# Designing a nanobody against a Paenibacillus WYL domain-containing protein

The target is a WYL domain-containing protein from Paenibacillus.

Target sequence, possibly one domain of the protein: MVANMGRYAGRTVEIVYIDRHDRITQRTVVVLGVGDGEVQAFCLRKREPRRFKLDRILAVSVPGGRRTG

Starting nanobody, numbered sequentially rather than by an antibody scheme: QVQLQESGGGLVQAGGSLRLSCAASGGTSGIAVMAWFRQAPGKAREFAAGIAVDTGETDYEDSVKGRFTISRDNAKNTMYLQMNSLKPEDTAVYYCAAYAVRYSGSDYDGSYYEYWGKGTQVTVSS

In silico complex, binder last:
């Protein structure tokens, strides 16, 4: 079984993420690495790859794809 | 194996413009992000601009926003940095970087690579 985020490898997505302070944030990222319970993604606003815990990702969407989903 | 080659650097007066190019060659199909970093004398290398390959979405370091424009030509596997209204503090070596997801056949393997060019010098005189 492949982790749900691996299907977005190399693609820009919006994630809804609960941070370490229990705040819900929305982030636009390019998915780079998936493994060991984490996603490594280039966060366009942070300008470098970041690690996101898979169990803190609440939702994922593809920007601009409103009519298909 | 991705190879990156920068070009277009040089000497220019303050207020002038330059256009940098970064040509990518080799196994370029997994490139997901391309970016420009710069390193001024005596300083750490820092992000200047980045572009997402799939959407063309861009971001910029605050000091260059509104003056620099990153773009990419998918057909040529070439990224550009148009630098306008140049200032002496823009003097730096500019590096091209690429972040490429790794596939084993058609299957994504969970990993990615970083590739870096050798850099091109930009010097802005007063």
């Amino acid at each position: 079984m492949v982790a749900n985020m691996g299907r977005y490898a190399g693609r820009t997505v919006e994630i809804v993420y609960i941070d370490r302070h229990d705040r819900i944030t929305q982030r636009t990222v390019v998915v780079l690495g998936v493994g060991d319970g984490e996603v490594q993604a280039f966060c366009l606003r942070k300008r470098e790859p970041r690690r996101f815990k898979l169990d803190r990702i609440l939702a994922v969407s593809v920007p601009g794809g409103r009519r298909t989903g | 194996q991705v190879q990156l080659q920068e070009s277009g650097g040089g000497l220019v007066q303050a207020g002038g413009s330059l256009r940098l190019s970064c040509a990518a060659s080799g196994g370029t199909s997994g490139i997901a992000v391309m970016a420009w970093f710069r390193q001024a004398p005596g300083k750490a290398r820092e992000f200047a601009a980045g572009i997402a390959v799939d959407t063309g979405e861009t971001d910029y370091e605050d000091s260059v926003k509104g003056r620099f424009t990153i773009s990419r030509d998918n057909a040529k596997n070439t990224m550009y940095l148009q630098m306008n209204s140049l200032k002496p503090e823009d003097t730096a070596v500019y590096y091209c970087a690429a972040y490429a997801v790794r596939y084993s056949g058609s299957d994504y393997d969970g990993s990615y690579y970083e590739y870096w060019g050798k850099g091109t010098q930009v010097t802005v005189s007063s």

Every structure and effect described here comes from a computer model's prediction and rating of the interface, and none is measured.

## The CDR3 tyrosines and the CDR2 edge

Round 1 makes two changes in the binder's CDR3, Y99F and Y108F. In the starting design, our template, Y99 rests against target L32, F42 and P49. Y108 lies against target G6, A9 and V34 and hydrogen bonds to the target backbone at L32, G33 and V34.

The variant ranks about the same, so the template is kept. F99 has the same partners as the tyrosine, F108 replaces the hydrogen bonds with packing along the same stretch, and binder F47 gains contact with target F42. Neither hydroxyl appears essential.

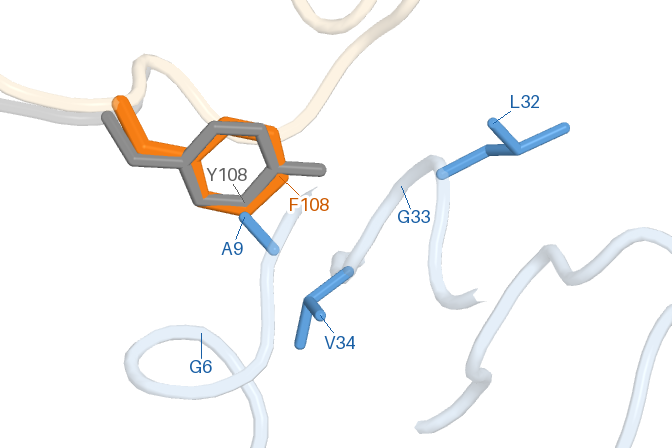
Y108F beside target G6, A9 and L32 to V34, with the old side chain gray, the new one orange and the target's residues blue. Here and below, any dashes link polar atoms that lie close in one sampled model; some don't hold up in repeat predictions, and the text doesn't count them.

Round 2 combines E57T in CDR2 with Y103F in CDR3. E57 leans on target L44, while Y103 only grazes target A9. The pair is predicted to be tolerated, with no real gain, and is not carried forward. Both new residues keep the old contacts, and binder F47 again reaches target F42. Position 57 probably needs no charge, as its partner is a leucine.

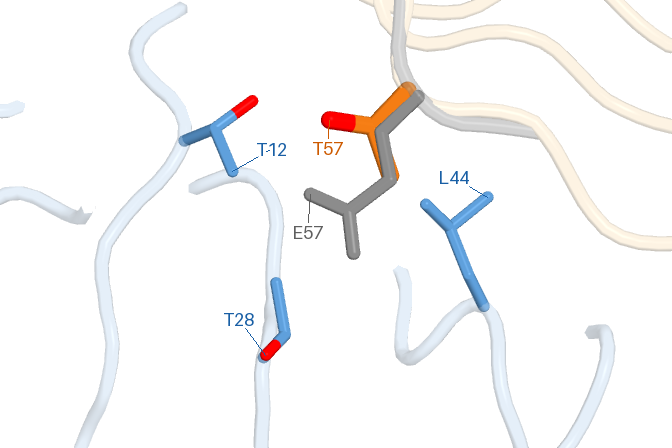
E57T with target T12, T28 and L44.

Round 3 changes two CDR2 aspartates through D54L and D59Y. D54 sits against target R11 and T12, hydrogen bonding to both the side chain and the backbone of T12. D59 touches target L44.

This design ranks far worse, and the model cannot place it reliably on the target. A leucine side chain cannot form hydrogen bonds, and tyrosine adds considerable bulk, so either change could be responsible.

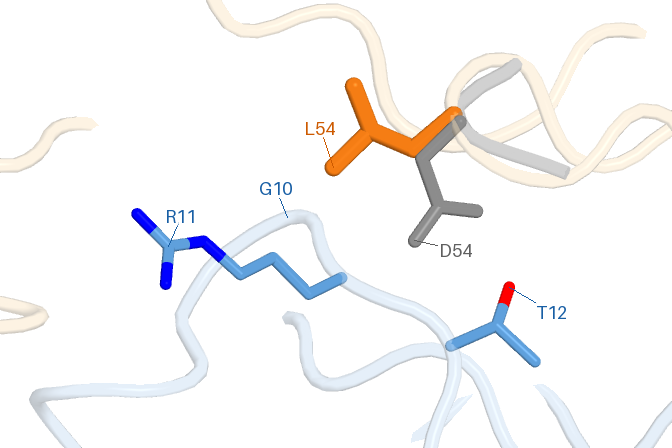
D54L laid onto the template's pose, near target G10, R11 and T12.

## Around target T12 and the L32–P49 surface

Round 4 pairs D54E, at the aspartate bonded to target T12, with Y112P in CDR3. The Y112 ring covers target L32, Q40 and P49.

The modelled interface deteriorates. E54 forms a salt bridge with target R11 and keeps the bond to the T12 backbone, but loses the one to its side chain. P112 no longer reaches target P49, binder Y108 loses its bonds to target G33 and V34, and binder V101 leaves target G10. A new salt bridge apparently does not make up for a poorer fit overall.

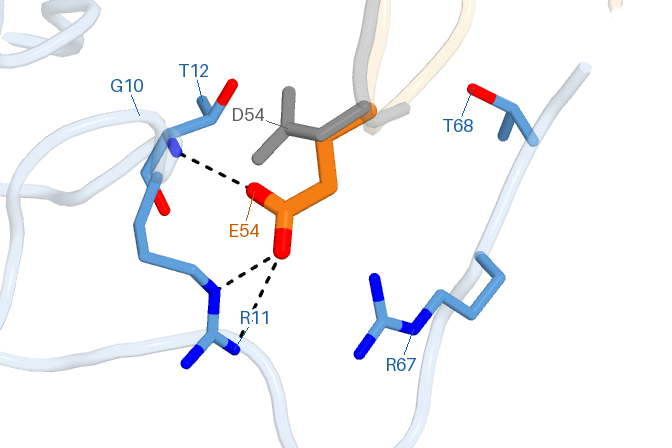
D54E with target G10, R11, T12, R67 and T68.

Round 5 tries T55S in CDR2, where the threonine touches target T12, and Y112L, where the ring spans target L32, Q40 and P49. The result ranks worse than the template. S55 gains a hydrogen bond to target T12, but L112 retains only target P49, and other CDR3 contacts with target G6, A9 and G10 disappear. Leucine may cover too little of this surface, although the serine's effect cannot be separated out.

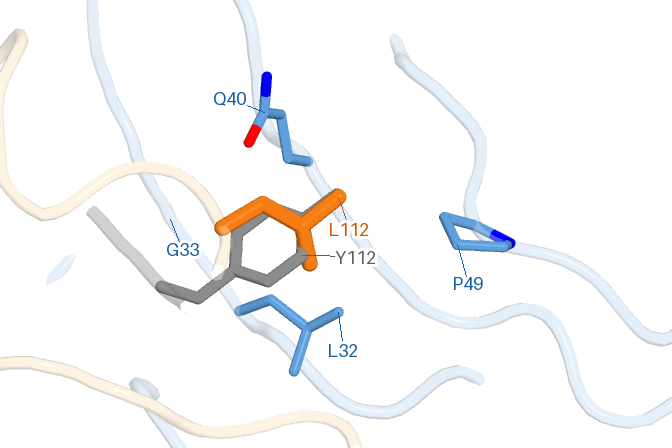
Y112L among target L32, G33, Q40 and P49.

Round 6 introduces D54Y and G110F. D54 holds target R11 and T12, and G110 in CDR3 makes a backbone-to-backbone hydrogen bond with target V34.

Together they are predicted to be damaging. F110 keeps the backbone bond and contacts target M5, G6, A9 and V31 to V34, while binder D107 picks up target N4 and G6. However, Y54 touches only target G10, and losses elsewhere include the salt bridge from binder D62 to target R47. The extra packing may be worth less than the polar contacts that are lost.

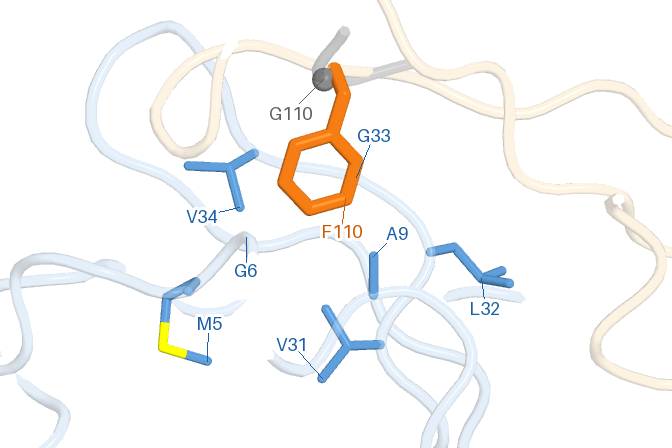
G110F with target M5, G6, A9 and V31 to V34.

## The loops along target G10 and L32 to V34

Round 7 makes A32Q in CDR1 and Y108R in CDR3. Binder A32 sits against target G10, and Y108 runs along the target backbone from L32 to V34. The modelled interface deteriorates sharply, leaving no dependable arrangement to inspect. Glutamine may crowd the close approach to target G10, or arginine may bring a charge onto a largely nonpolar patch.

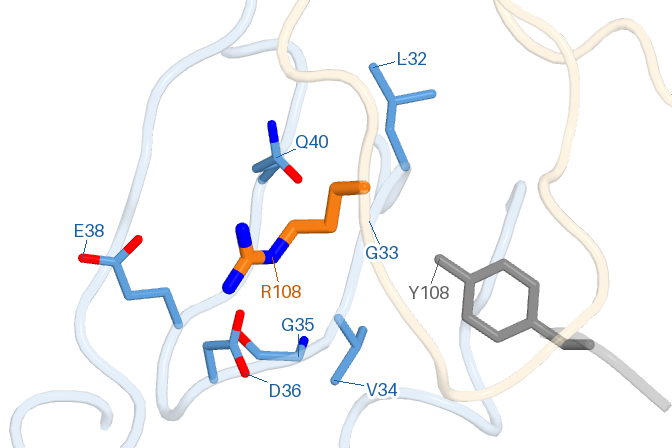
Y108R placed on the template's pose, with target L32 to D36, E38 and Q40.

Round 8 combines G110Y with Y112L. The glycine bonds to the backbone of target V34, and the tyrosine lies over target L32, Q40 and P49. The variant ranks far worse, and its position on the target is uncertain. The drop exceeds that of round 5, which also contains Y112L, so a bulky residue at 110 may add to the difficulty.

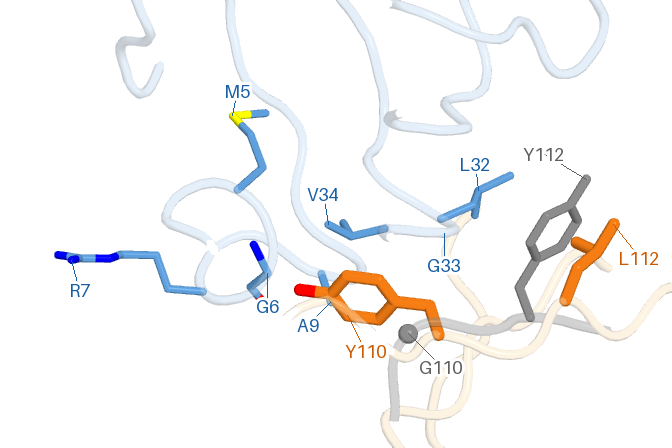
G110Y and Y112L laid onto the template's pose, near target M5 to R7, A9 and L32 to V34.

Round 9 brings Y99L and E114L into CDR3. Y99 contacts target L32, F42 and P49, whereas E114 just brushes that proline. The pair is predicted to be severely damaging, and no trustworthy complex emerges. Since phenylalanine is tolerated at 99, this hydrophobic patch plausibly prefers a flat aromatic ring, though E114L may also contribute.

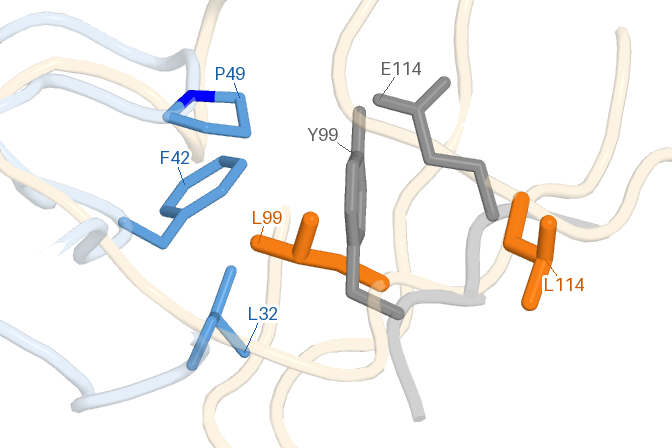
Y99L and E114L set on the template's pose, with target L32, F42 and P49.

## The CDR2 aspartates together with CDR3

Round 10 joins D54V to Y108F, altering the side chains that hydrogen bond to target T12 and to the target's L32 to V34 backbone, respectively. The design ranks worse, and its contacts cannot be assigned with confidence. Y108F is part of the tolerated pair in round 1, so suspicion falls on the valine, which has no polar group to offer target T12.

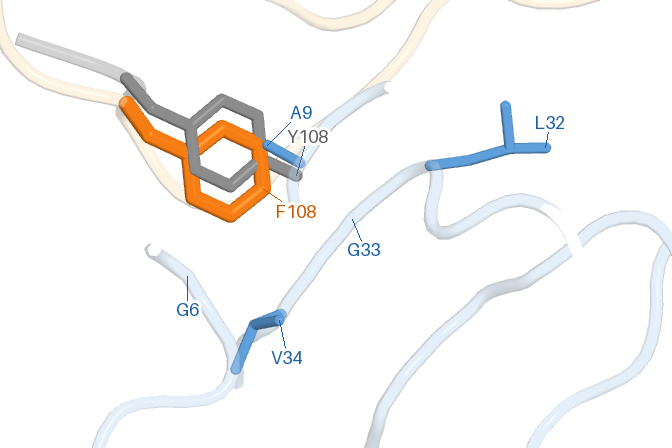
Y108F with target G6, A9, L32, G33 and V34.

Round 11 tests D59L and Y112S. D59 lies next to target L44, and Y112 bridges target L32, Q40 and P49. A large deterioration of the modelled interface follows, with no settled placement of the binder. Serine is much too small to cover what the ring covers, which is one likely cause. The loss of the charge at 59 is another candidate.

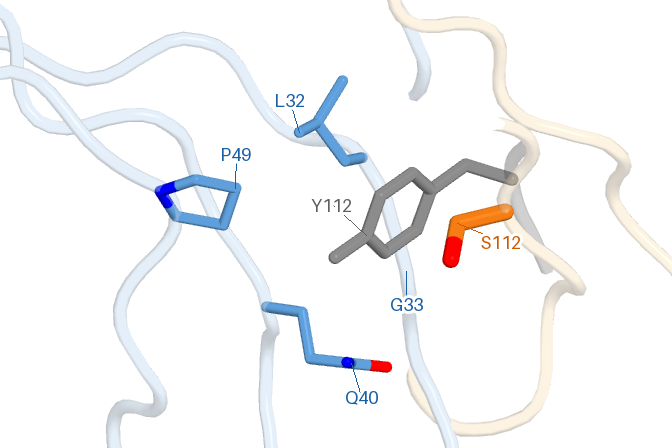
Y112S laid onto the template's pose, beside target L32, G33, Q40 and P49.

Round 12 makes D54S, at the contact with target R11 and T12, and S111V, at a CDR3 residue that scarcely meets target L32. This combination ranks far worse, and the model finds no convincing way to seat it. Serine can hydrogen bond, but it may lack the reach or charge of aspartate. Valine could also disturb the shape of CDR3.

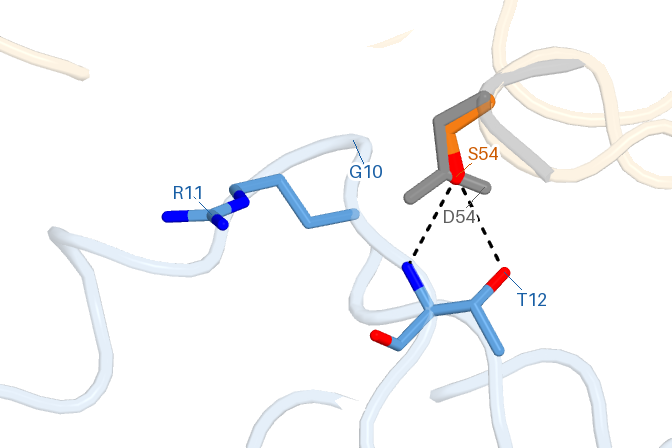
D54S with target G10, R11 and T12.

Round 13 pairs D54K with Y108M. The aspartate bonds to target T12 beside R11, and the tyrosine rests on target G6, A9 and V34. The changes are predicted to be strongly damaging, and the resulting complex is too uncertain to read. Lysine would put a positive charge next to target R11, so repulsion is plausible, but the methionine's share is unknown.

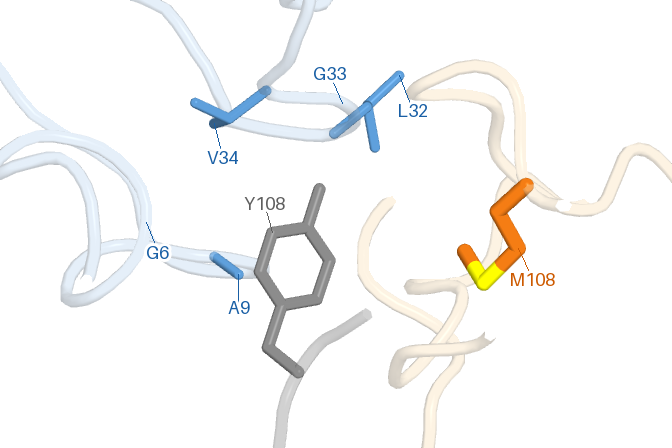
Y108M placed on the template's pose, with target G6, A9 and L32 to V34.

Round 14 changes two CDR3 neighbors through D107F and Y108P. D107 has no consistent partner on the target. Y108 contacts target G6, A9 and V34 and bonds to the target backbone from L32 to V34.

The modelled interface improves greatly, and this variant becomes the template. F107 still has no stable contact, and P108 keeps only target G6 and A9. The gains are in the binder's main chain: D109 now bonds to the backbone of target V34, and the G110 backbone bonds to target Q40. Binder V101 loses target G10.

Proline restricts backbone rotation, so the pair may hold the loop in a shape that suits the target strand. Neither change is tested alone, and the credit belongs to them jointly.

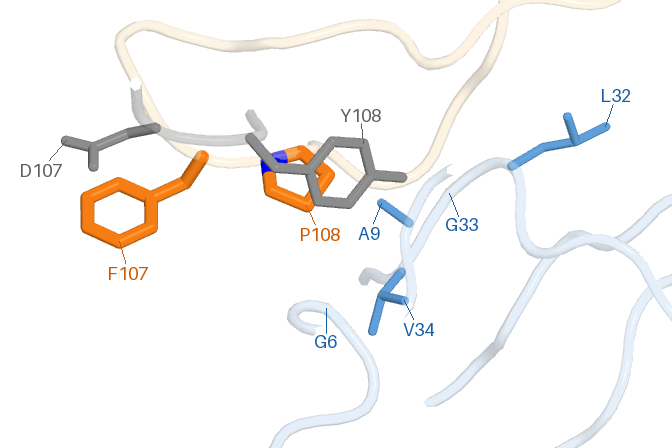
D107F and Y108P with target G6, A9 and L32 to V34.

## Around target F42, L44 and R47

Round 15 adds E57L in CDR2 and R102N in CDR3. E57 touches target L44, and R102 has only a glancing contact with target L32.

The design ranks better, and both changes enter the template. L57 stays against target L44 and N102 remains marginal, while binder T55 and D59 lose their packing with target T12 and L44, respectively. The contacts alone do not explain the gain. Leucine may be a better hydrophobic match for target L44, or removing an arginine may help near an arginine-rich target.

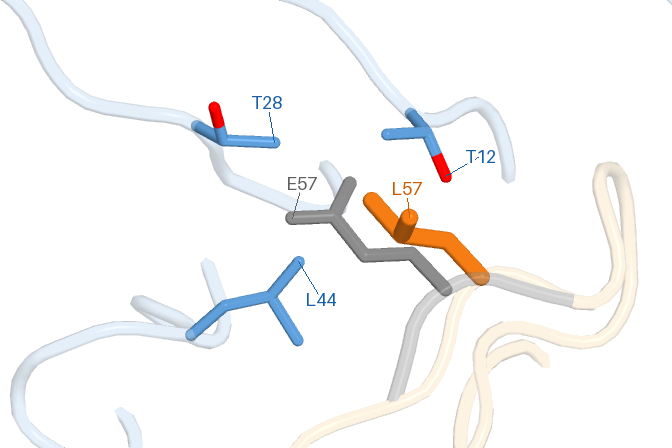
E57L with target T12, T28 and L44.

Round 16 makes V33Y in CDR1 and G105N in CDR3. Binder V33 sits against target V30 and F42, and G105 makes no lasting contact.

The pair is predicted to be advantageous and is carried into the template. Y33 keeps both partners and extends to target L44, while N105 still has no steady partner. The larger ring probably fills this hydrophobic surface more completely, although an effect of N105 on the loop cannot be excluded.

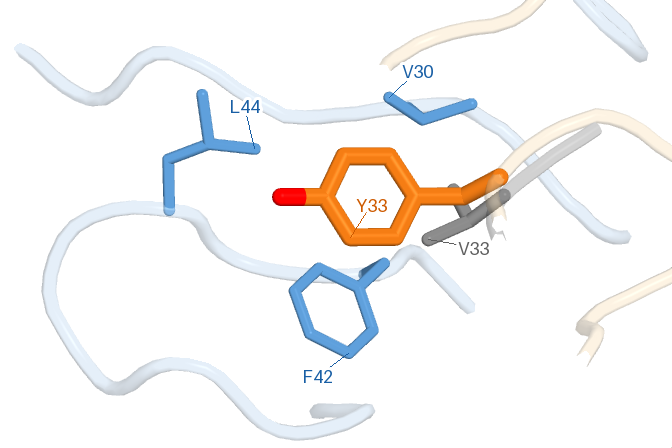
V33Y with target V30, F42 and L44.

Round 17 tries D59W in CDR2 and Y112I in CDR3. In the current template, D59 forms a salt bridge with target R47, and Y112 still covers target L32, Q40 and P49.

The variant ranks worse, so the template stands. W59 lies against target R47 and G69 but cannot form the salt bridge, and I112 loses target L32. The backbone of binder Y60 also loses its bond to target R47. New contacts do appear: binder E61 pairs with target R47, binder N102 makes a backbone bond with target L32, and binder F107 touches target G33. They seem insufficient to replace what the aspartate and tyrosine provide together.

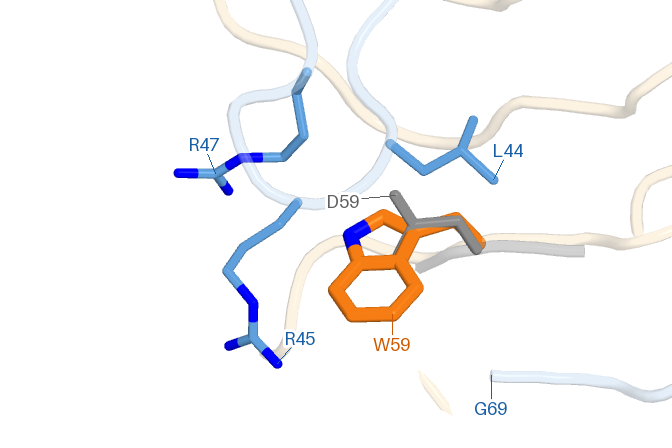
D59W with target L44, R45, R47 and G69.

## The interface as a whole

The best design is the template from round 16, which carries V33Y, E57L, R102N, G105N, D107F and Y108P. It ranks far better than the starting nanobody, and its interface is predicted with confidence.

Final sequence: QVQLQESGGGLVQAGGSLRLSCAASGGTSGIAYMAWFRQAPGKAREFAAGIAVDTGLTDYEDSVKGRFTISRDNAKNTMYLQMNSLKPEDTAVYYCAAYAVNYSNSFPDGSYYEYWGKGTQVTVSS

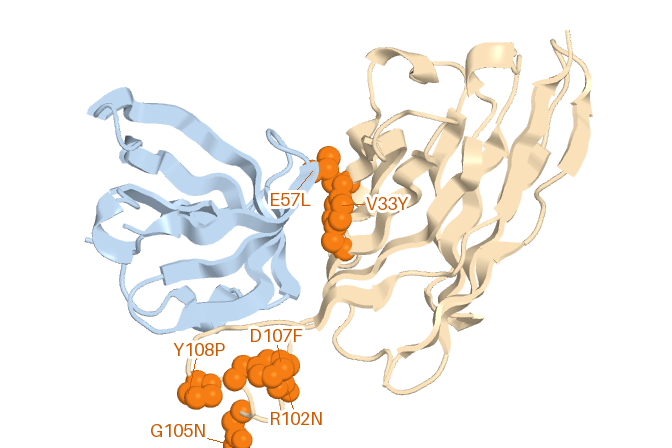
The whole final complex, with the target pale blue, the binder pale orange and the side chains that differ from the start as orange spheres.

The predictions favor a binder that covers the target's hydrophobic V30, L32, F42, L44 and P49 with rings and nonpolar side chains. Binder Y33, Y99 and Y112 supply the rings, with phenylalanine also tolerated at 99, and L57 and V101 add aliphatic contacts. The small binder A32 sits against target G10.

Around this surface, they favor specific polar contacts. Binder D54 hydrogen bonds to target T12 beside R11. Target R47 is held by the binder's D59 salt bridge, Y60 backbone and F47 ring. In CDR3, Y103 bonds to the backbone of target A9, and the G110 backbone bonds to target Q40. Binder F107 and P108 are favored as a pair, probably for loop shape, since neither is among the main contacts of the final model.

The predictions argue against replacing binder D54 or Y112, since every variant that does so ranks worse. On thinner evidence, they also disfavor losing the ring at 99, putting a ring in place of G110, or exchanging D59 for a large hydrophobic residue. Every change is tested alongside another, so these preferences for individual positions remain inferences.